# Substitutions in a nanobody designed against bacterial acylphosphatase

The nanobody covers a patch of bacterial acylphosphatase where a helix lies beside a β-strand. The helix presents small and branched nonpolar side chains, with a glutamate toward one end and arginines toward the other. The strand offers valines, an aspartate and backbone groups available for hydrogen bonding.

Target sequence: MATHLHITGIVQGVGYRASFDAEARRLNLSGWVRNRRDGSVEALVDGPAEAIENIIAWSRRGPSLARVTDVHVSVVDSPPPHPGRFEVLPTA

Starting nanobody: EVQLLESGGGEVQPGGSLRLSCAASGFDVSLWDMSWYRQAPGKQREWVSTIDWKGKITYAESVKGRFTISRDNAKNTLYLQMSSLRAEDTAVYYCAKSFGLTTESGLVTEYIYWGQGTLVTVKP

Backbone model:
């Protein structure tokens, strides 16, 4: 099981994806983050509950230039493909 | 390290007003769903009001028009302004930090952290 985040607002072109990657690595989370062509940011994270709560809170704020309007959080059955790694994926 | 400290409870006449405060530490109130609950003697704890992390405010029907929830993000503090108080509002009032996860099937898991409570007594 993993936690999926769908992040909307002014979240591309403001360093959001790179900052999310840095924070997820700091928290020792597995998963990935990517931009979507609709302007949103999408992430999948897996790790201890405390780390998951921390990345969710961080994602609601983002870097200083971001304006986050929503973070939709869900649990999905598919774990990240590479346990112990956090990756920036191509825009989809 | 998460702490919620309620204050502002006390004794008040019917029709009176009180303002409750909840000083939070260990987390940022603006990034979480924050709520007031209350528990009258011999009753189950009941929801009173929520301000969610996006700023959306909801109230229990029994308090609409009489209670106002607010937060001061700079002070990391949640408030409940109570007016037109009635005997049935007598309860211990609790501040709560909460957040939920939704599965793809719609099942919600909710996590709640509680304060110690502050007693409000409305005289008969």
């Amino acid at each position: 099981m993993a936690t999926h985040l769908h992040i909307t607002g002014i979240v591309q072109g403001v360093g959001y994806r790179a900052s999310f990657d840095a924070e997820a690595r700091r928290l020792n989370l597995s998963g990935w983050v990517r931009n979507r062509r609709d302007g949103s940011v999408e992430a999948l994270v897996d790790g201890p509950a405390e780390a998951i709560e921390n990345i969710i809170a961080w994602s609601r704020r983002g870097p200083s230039l971001a304006r986050v309007t929503d973070v939709h959080v869900s649990v999905v059955d598919s774990p990240p493909p590479h346990p112990g790694r956090f990756e920036v994926l191509p825009t989809a | 390290e998460v702490q919620l400290l309620e204050s502002g409870g006390g004794e008040v006449q019917p029709g009176g007003s009180l303002r409750l405060s909840c000083a939070a530490s260990g987390f940022d109130v603006s990034l979480w769903d924050m709520s007031w609950y209350r528990q009258a003697p011999g009753k189950q704890r009941e929801w009173v009001s929520t301000i969610d992390w996006k700023g959306k405010i909801t109230y229990a029907e029994s308090v609409k028009g009489r209670f106002t929830i607010s937060r001061d993000n700079a002070k990391n503090t949640l408030y409940l302004q109570m007016s037109s108080l009635r005997a049935e509002d007598t309860a211990v009032y609790y501040c709560a930090k909460s957040f939920g996860l939704t599965t793809e099937s719609g099942l919600v898991t909710e996590y709640i952290y509680w304060g110690q409570g502050t007693l409000v007594t409305v005289k008969p």

All structures and effects on binding are computed, not measured, and may be mistaken. Residues are numbered sequentially along each chain, without an antibody numbering scheme.

In the starting design, CDR1 faces the target helix, CDR2 spans helix and strand, and CDR3 reaches from the helix to the far end of the strand. Each step is compared with the baseline, the best design up to that point, which is initially the starting nanobody.

## 1. D28L

With D28L in CDR1, computed binding goes down. Binder D28 forms a salt bridge with target R61, which an uncharged leucine cannot do. The variant has no reliable pose, so the lost charge pairing is an inferred cause. D28 stays.

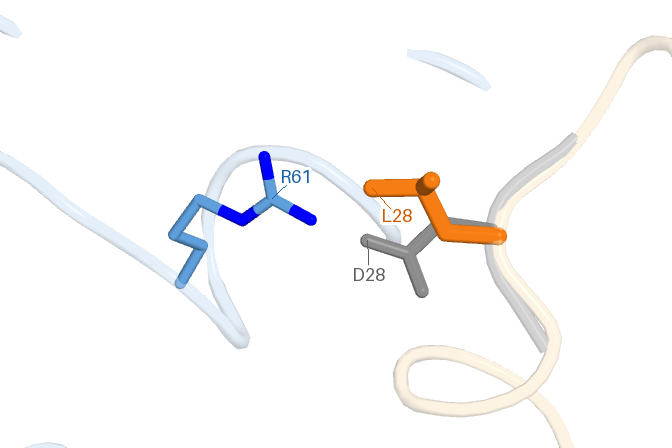
D28L near target R61, overlaid on the baseline pose, with the old side chain in gray, the new one in orange and target residues in blue. Dashes in these pictures mark polar contacts in a single prediction; the text counts only contacts that most of the models share.

## 2. W53D

The CDR2 substitution W53D is strongly disfavored by the calculation. Binder W53 lies against target R60, D70 and V71, bridging helix and strand. Aspartate removes that broad surface and may bring a negative charge close to target D70, although the variant cannot be placed with confidence. The baseline is unchanged.

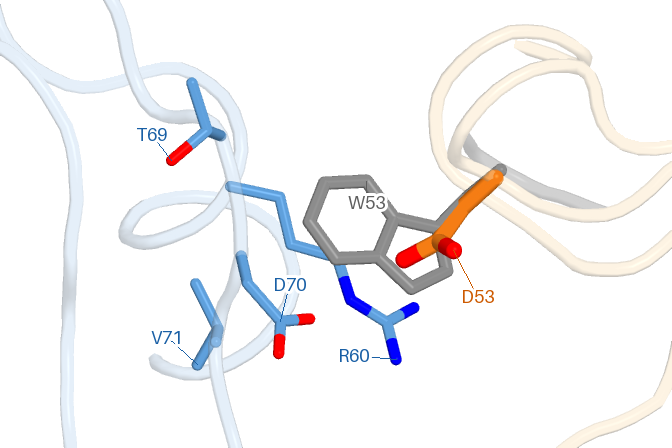
W53D overlaid on the baseline pose, with target R60, T69, D70 and V71.

## 3. W53I

W53I, at the same position, underperforms by a wide margin in silico and is dropped. Its binding geometry is uncertain. Since isoleucine is nonpolar, the result suggests that hydrophobicity alone is insufficient, and that covering target R60, D70 and V71 takes the size or flat shape of the indole ring.

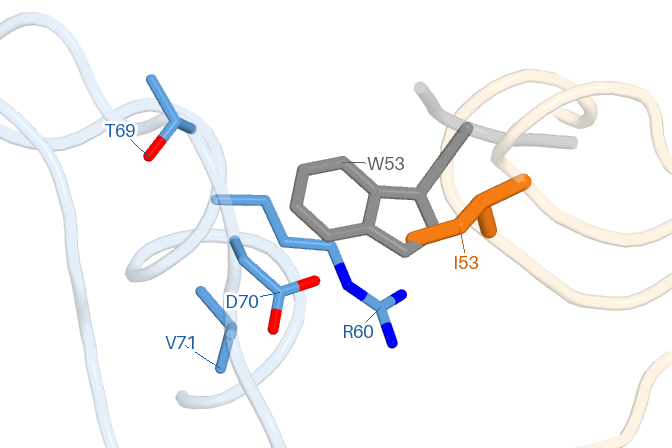
W53I with target R60, T69, D70 and V71.

## 4. W32E and T102L

Combining W32E in CDR1 with T102L in CDR3 sends computed binding sharply down. In the baseline, binder W32 rests on target E53 and A57, while binder T102 makes a main-chain hydrogen bond with the backbone of target V75. A glutamate could both lose the ring's packing and repel target E53. However, no dependable pose emerges, and the effects of the substitutions cannot be separated. Neither is kept.

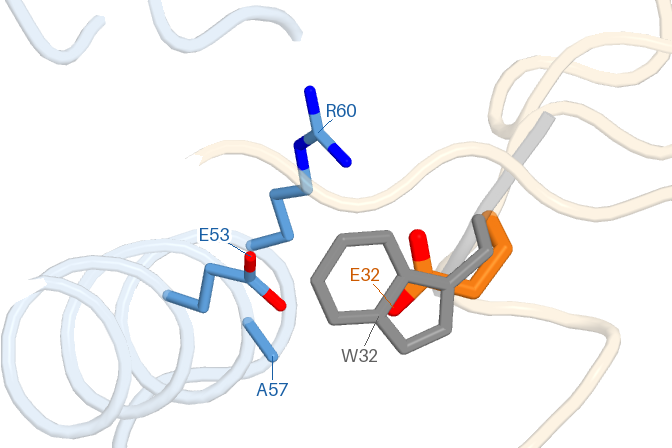
W32E superimposed on the baseline pose, beside target E53, A57 and R60.

## 5. L31G

L31G in CDR1 is disfavored by the calculation. Binder L31 sits against target A57, R60 and R61 and also has a backbone hydrogen bond to R60. Glycine has no side chain to cover this part of the helix and may loosen the loop. Both explanations are inferences, as the variant's placement is unresolved. L31 remains.

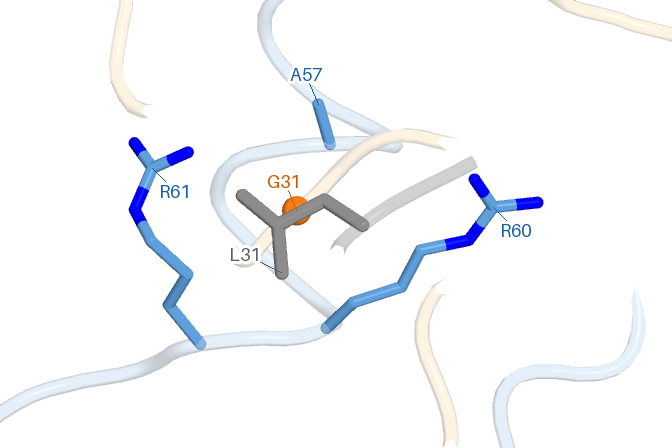
L31G with target A57, R60 and R61.

## 6. L101V and T103L

When L101V and T103L are made together in CDR3, computed binding goes up substantially. Binder V101 keeps the leucine's contacts with target V73 and V75 and adds S74, whereas position 103 only grazes target V75 before and after. Nearby, binder T102 gains a backbone-to-backbone hydrogen bond with target V73 and packing against S74, and binder E104 gains a hydrogen bond to the backbone of target D77.

The β-branched valine suits an extended backbone, so the loop may pair more closely with the target strand, but neither substitution is tested alone. Both enter the baseline.

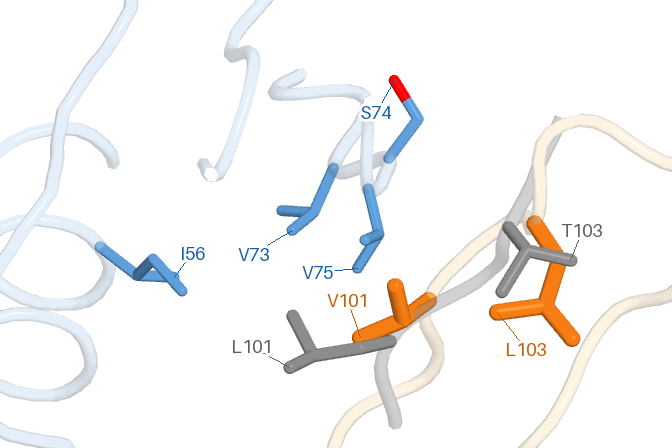
L101V and T103L with target I56, V73, S74 and V75.

## 7. W53Q and K54H

The CDR2 pair W53Q and K54H underperforms severely in silico. In the baseline, binder W53 contacts target R60 and D70, and binder K54 forms a salt bridge with D70. Glutamine lacks the aromatic face and histidine is mostly uncharged at neutral pH, so both interactions probably suffer. The variant yields no trustworthy pose to confirm this, and the pair is discarded.

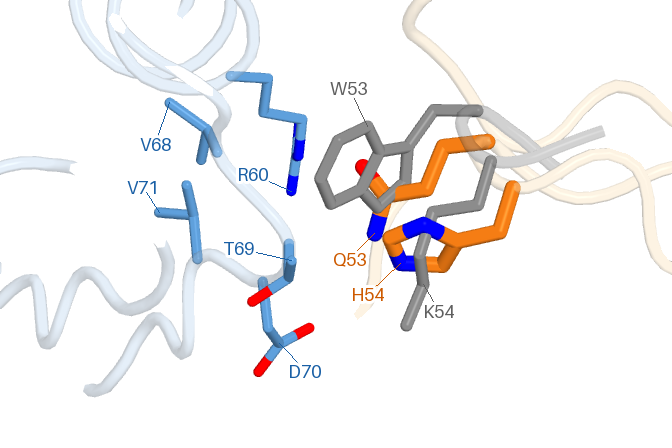
W53Q and K54H near target R60, D70 and V71.

## 8. W53T

Computed binding falls steeply with W53T. The variant's position on the target is uncertain, but threonine seems too small to replace the tryptophan against target R60 and D70. Acidic, nonpolar and polar replacements all fare poorly here, which points to loss of the large ring as the shared cause. The binder keeps W53.

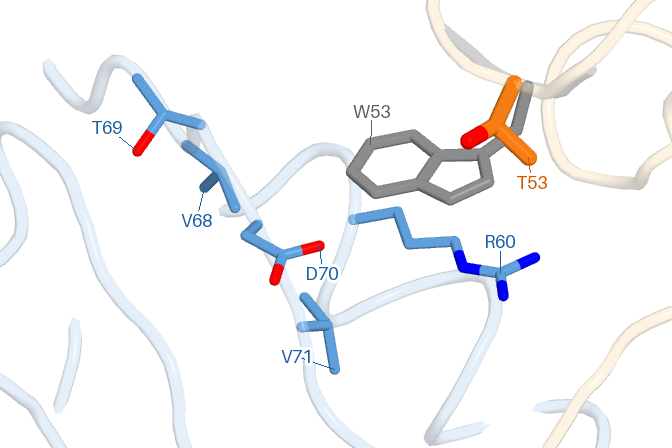
W53T laid over the baseline pose, with target R60, V68, T69, D70 and V71.

## 9. T102A

T102A in CDR3 underperforms the baseline in silico. Alanine preserves the main-chain hydrogen bonds to target V73 and V75 and still touches S74, but it loses the threonine's hydrogen bond and packing with target H72. The side chain therefore appears to contribute beyond the backbone pairing, and T102 is retained.

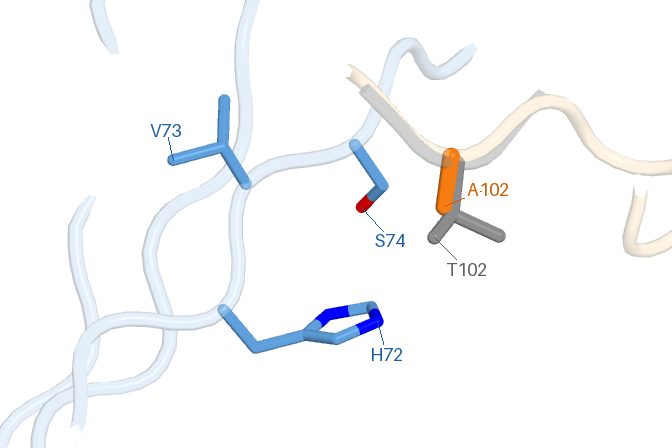
T102A with target H72, V73 and S74.

## 10. G100L

The calculation favors G100L in CDR3, and it joins the baseline. Like the glycine, binder L100 makes only marginal contact with target V73, so direct packing does not explain the gain. Elsewhere, binder W32 now reaches target I56. One possibility is that replacing a flexible glycine restricts the loop to conformations that suit the target.

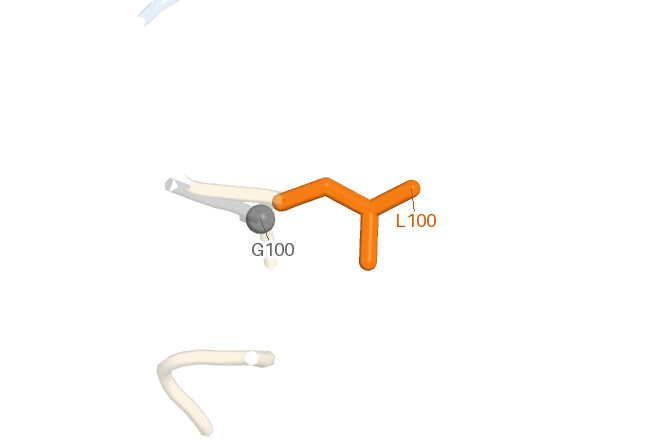
G100L, with no target residue near enough to be drawn.

## 11. E104P

With E104P in CDR3, computed binding goes up. Binder E104 contacts target V76 and D77 and hydrogen-bonds to the D77 backbone, but it also holds its negative charge near that aspartate. Proline gives up the hydrogen bond and lies against target V75, V76 and D77. Relief of charge repulsion, added nonpolar contact and a stiffer backbone may each contribute. P104 is carried forward.

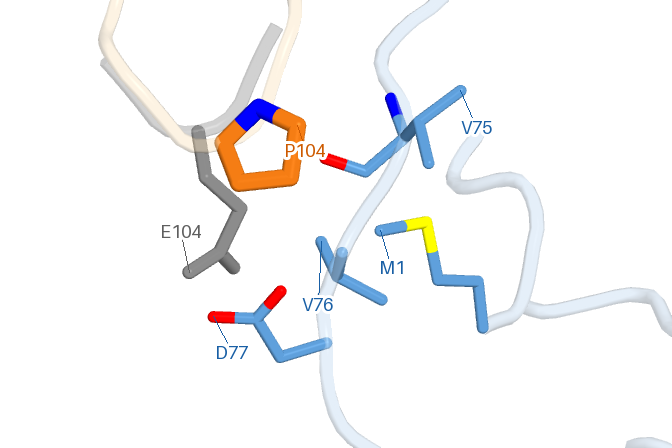
E104P with target M1, V75, V76 and D77.

## 12. L100T

L100T leaves computed binding essentially unchanged, so L100 stays. Either side chain merely brushes target V73. The contact between binder W32 and target I56 disappears at no evident cost, which argues against it as the source of the gain in step 10. The similar results for leucine and threonine fit better with an effect of replacing glycine.

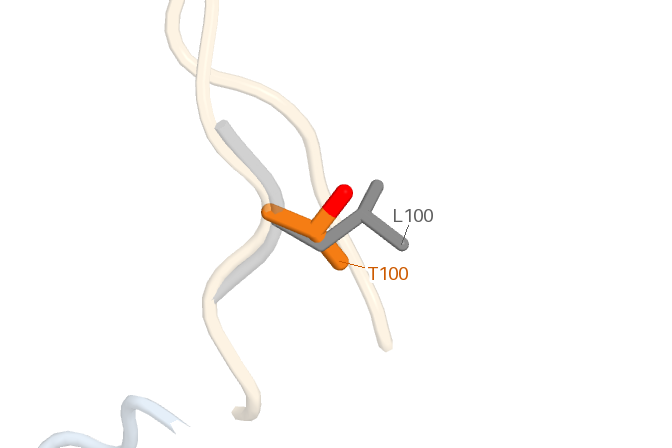
L100T, with no target residue within drawing range.

## 13. W32Y

The CDR1 substitution W32Y is disfavored by the calculation. Tyrosine still rests on target E53 and A57 and adds a hydrogen bond to E53, but it does not reach I56. Meanwhile, binder Y113 loses its own hydrogen bond and packing with target E53. The new polar contact may thus only displace an existing one, while the smaller ring covers less of the helix. W32 is kept.

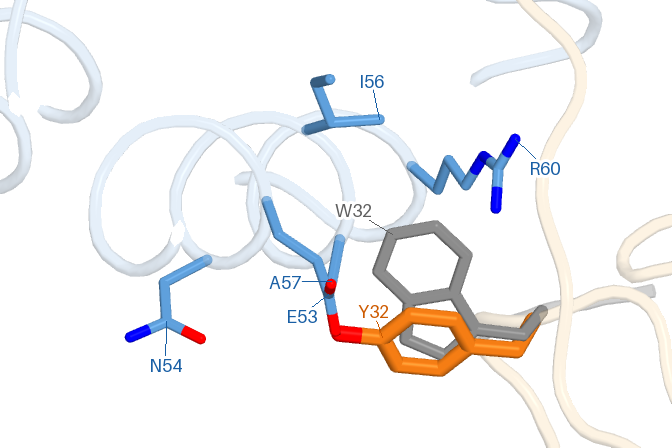
W32Y with target E53, N54, I56, A57 and R60.

## 14. L31W

L31W performs about as well as the baseline in silico and is not adopted. Tryptophan maintains the contacts with target A57 and R61 and the backbone hydrogen bond to R60, and it adds packing against R60. Binder P104 also picks up target M1. However, the salt bridges from binder D28 to target R61 and from binder K54 to target D70 are lost. The extra packing plausibly offsets the missing charge pairs.

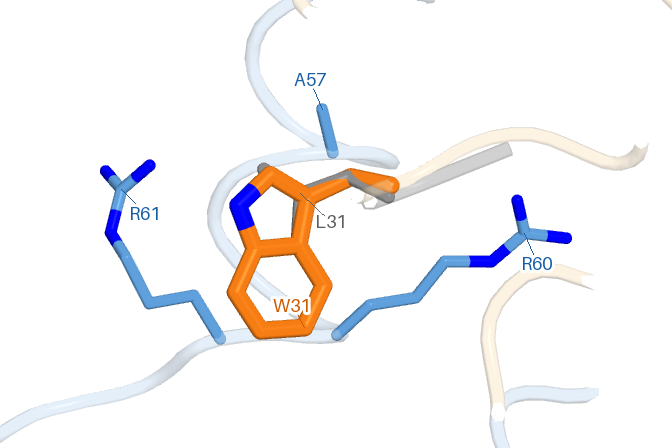
L31W with target A57, R60 and R61.

## 15. S30D and F99L

Together, S30D in CDR1 and F99L in CDR3 raise computed binding. Binder S30 scarcely reaches target R61, whereas D30 forms a salt bridge with it alongside binder D28. Binder L99 keeps the phenylalanine's contact with target I56 but not with E53. Binder W32 also loses target I56, and binder Y113 loses its hydrogen bond and packing with target E53.

Additional negative charge beside the arginine is a reasonable explanation, but a better fit of leucine cannot be excluded. Both substitutions pass into the baseline.

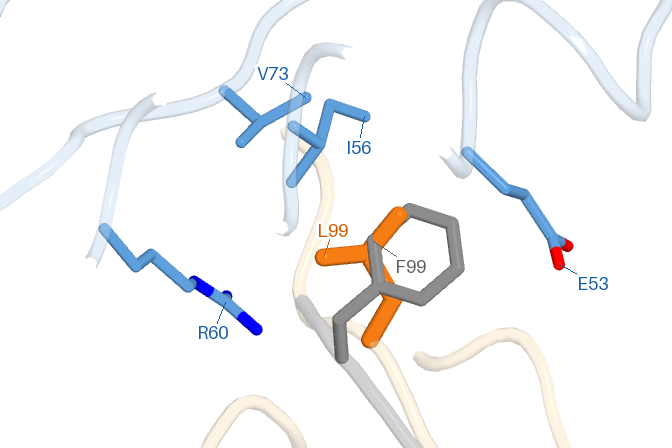
F99L with target E53, I56, R60 and V73.

## 16. D28Y and T102V

The combination of D28Y and T102V lowers computed binding. Binder Y28 loses the salt bridge to target R61 and finds no stable contact in its place. Binder V102 keeps the backbone pairing with target V73 and V75 and touches H72 and S74, but it has no hydroxyl to hydrogen-bond with H72. Either loss could matter, in line with steps 1 and 9, and neither substitution is retained.

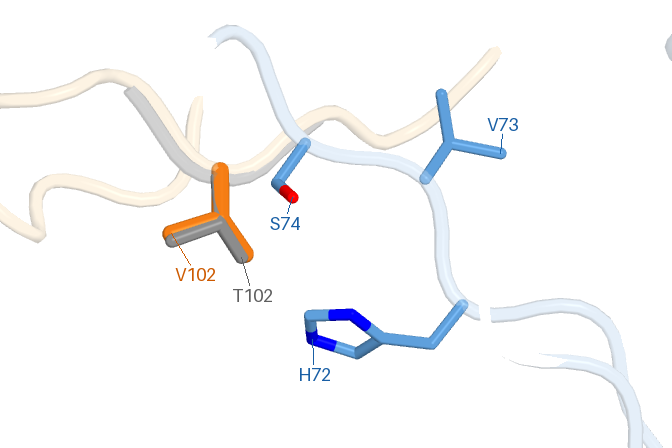
T102V with target H72, V73 and S74.

## 17. W53D and V101I

W53D paired with V101I is heavily disfavored by the calculation. Where binder W53 covers target R60, D70 and V71, aspartate makes only glancing contact with R60. Binder V101 sits against target V73 and S74, while isoleucine just skims these residues and V75. Step 2 suggests that W53D could account for a drop this large, although the effect of V101I alone is unknown. The baseline stands.

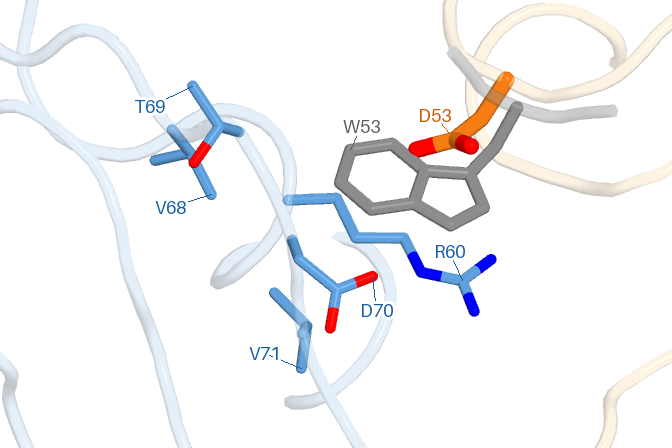
W53D with target R60, V68, T69, D70 and V71.

## The final design and what the target favors

The best design overall is the baseline from step 15, which carries S30D, F99L, G100L, L101V, T103L and E104P. It far outperforms the starting nanobody in silico, and its interface is predicted with confidence.

Final sequence: EVQLLESGGGEVQPGGSLRLSCAASGFDVDLWDMSWYRQAPGKQREWVSTIDWKGKITYAESVKGRFTISRDNAKNTLYLQMSSLRAEDTAVYYCAKSLLVTLPSGLVTEYIYWGQGTLVTVKP

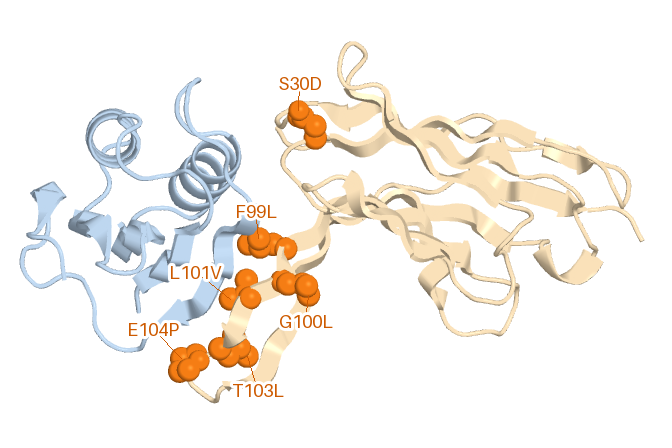
The whole final complex, with the target in pale blue, the binder in pale orange and side chains that differ from the start as orange spheres.

Along the target helix, the predictions favor nonpolar packing bordered by complementary charges. Binder L31 and W32 cover target A57 and its neighbors, and binder L99 meets target I56. Acidic binder residues D28 and D30 pair with target R61, while binder K97 pairs with target E53. Binder position 31 accepts leucine or tryptophan, and position 32 does better with tryptophan than with tyrosine. Between helix and strand, binder W53 appears especially hard to replace, since every variant lacking it shows a large fall in computed binding. Beside it, binder K54 supplies a positive charge for target D70.

Along the target strand, the predictions favor a CDR3 whose backbone pairs with target V73 and V75. The preferred binder has a compact valine at 101, introduced together with L103, a threonine at 102 that hydrogen-bonds to target H72, and an uncharged proline at 104 next to target D77. Leucine and threonine serve about equally at binder position 100, which hardly contacts the target.

The predictions argue against smaller side chains at binder position 53, glycine at 31 or 100, and removal of the acid at 28 or the hydroxyl at 102. More tentatively, they also disfavor acidic binder side chains facing target E53, D70 or D77.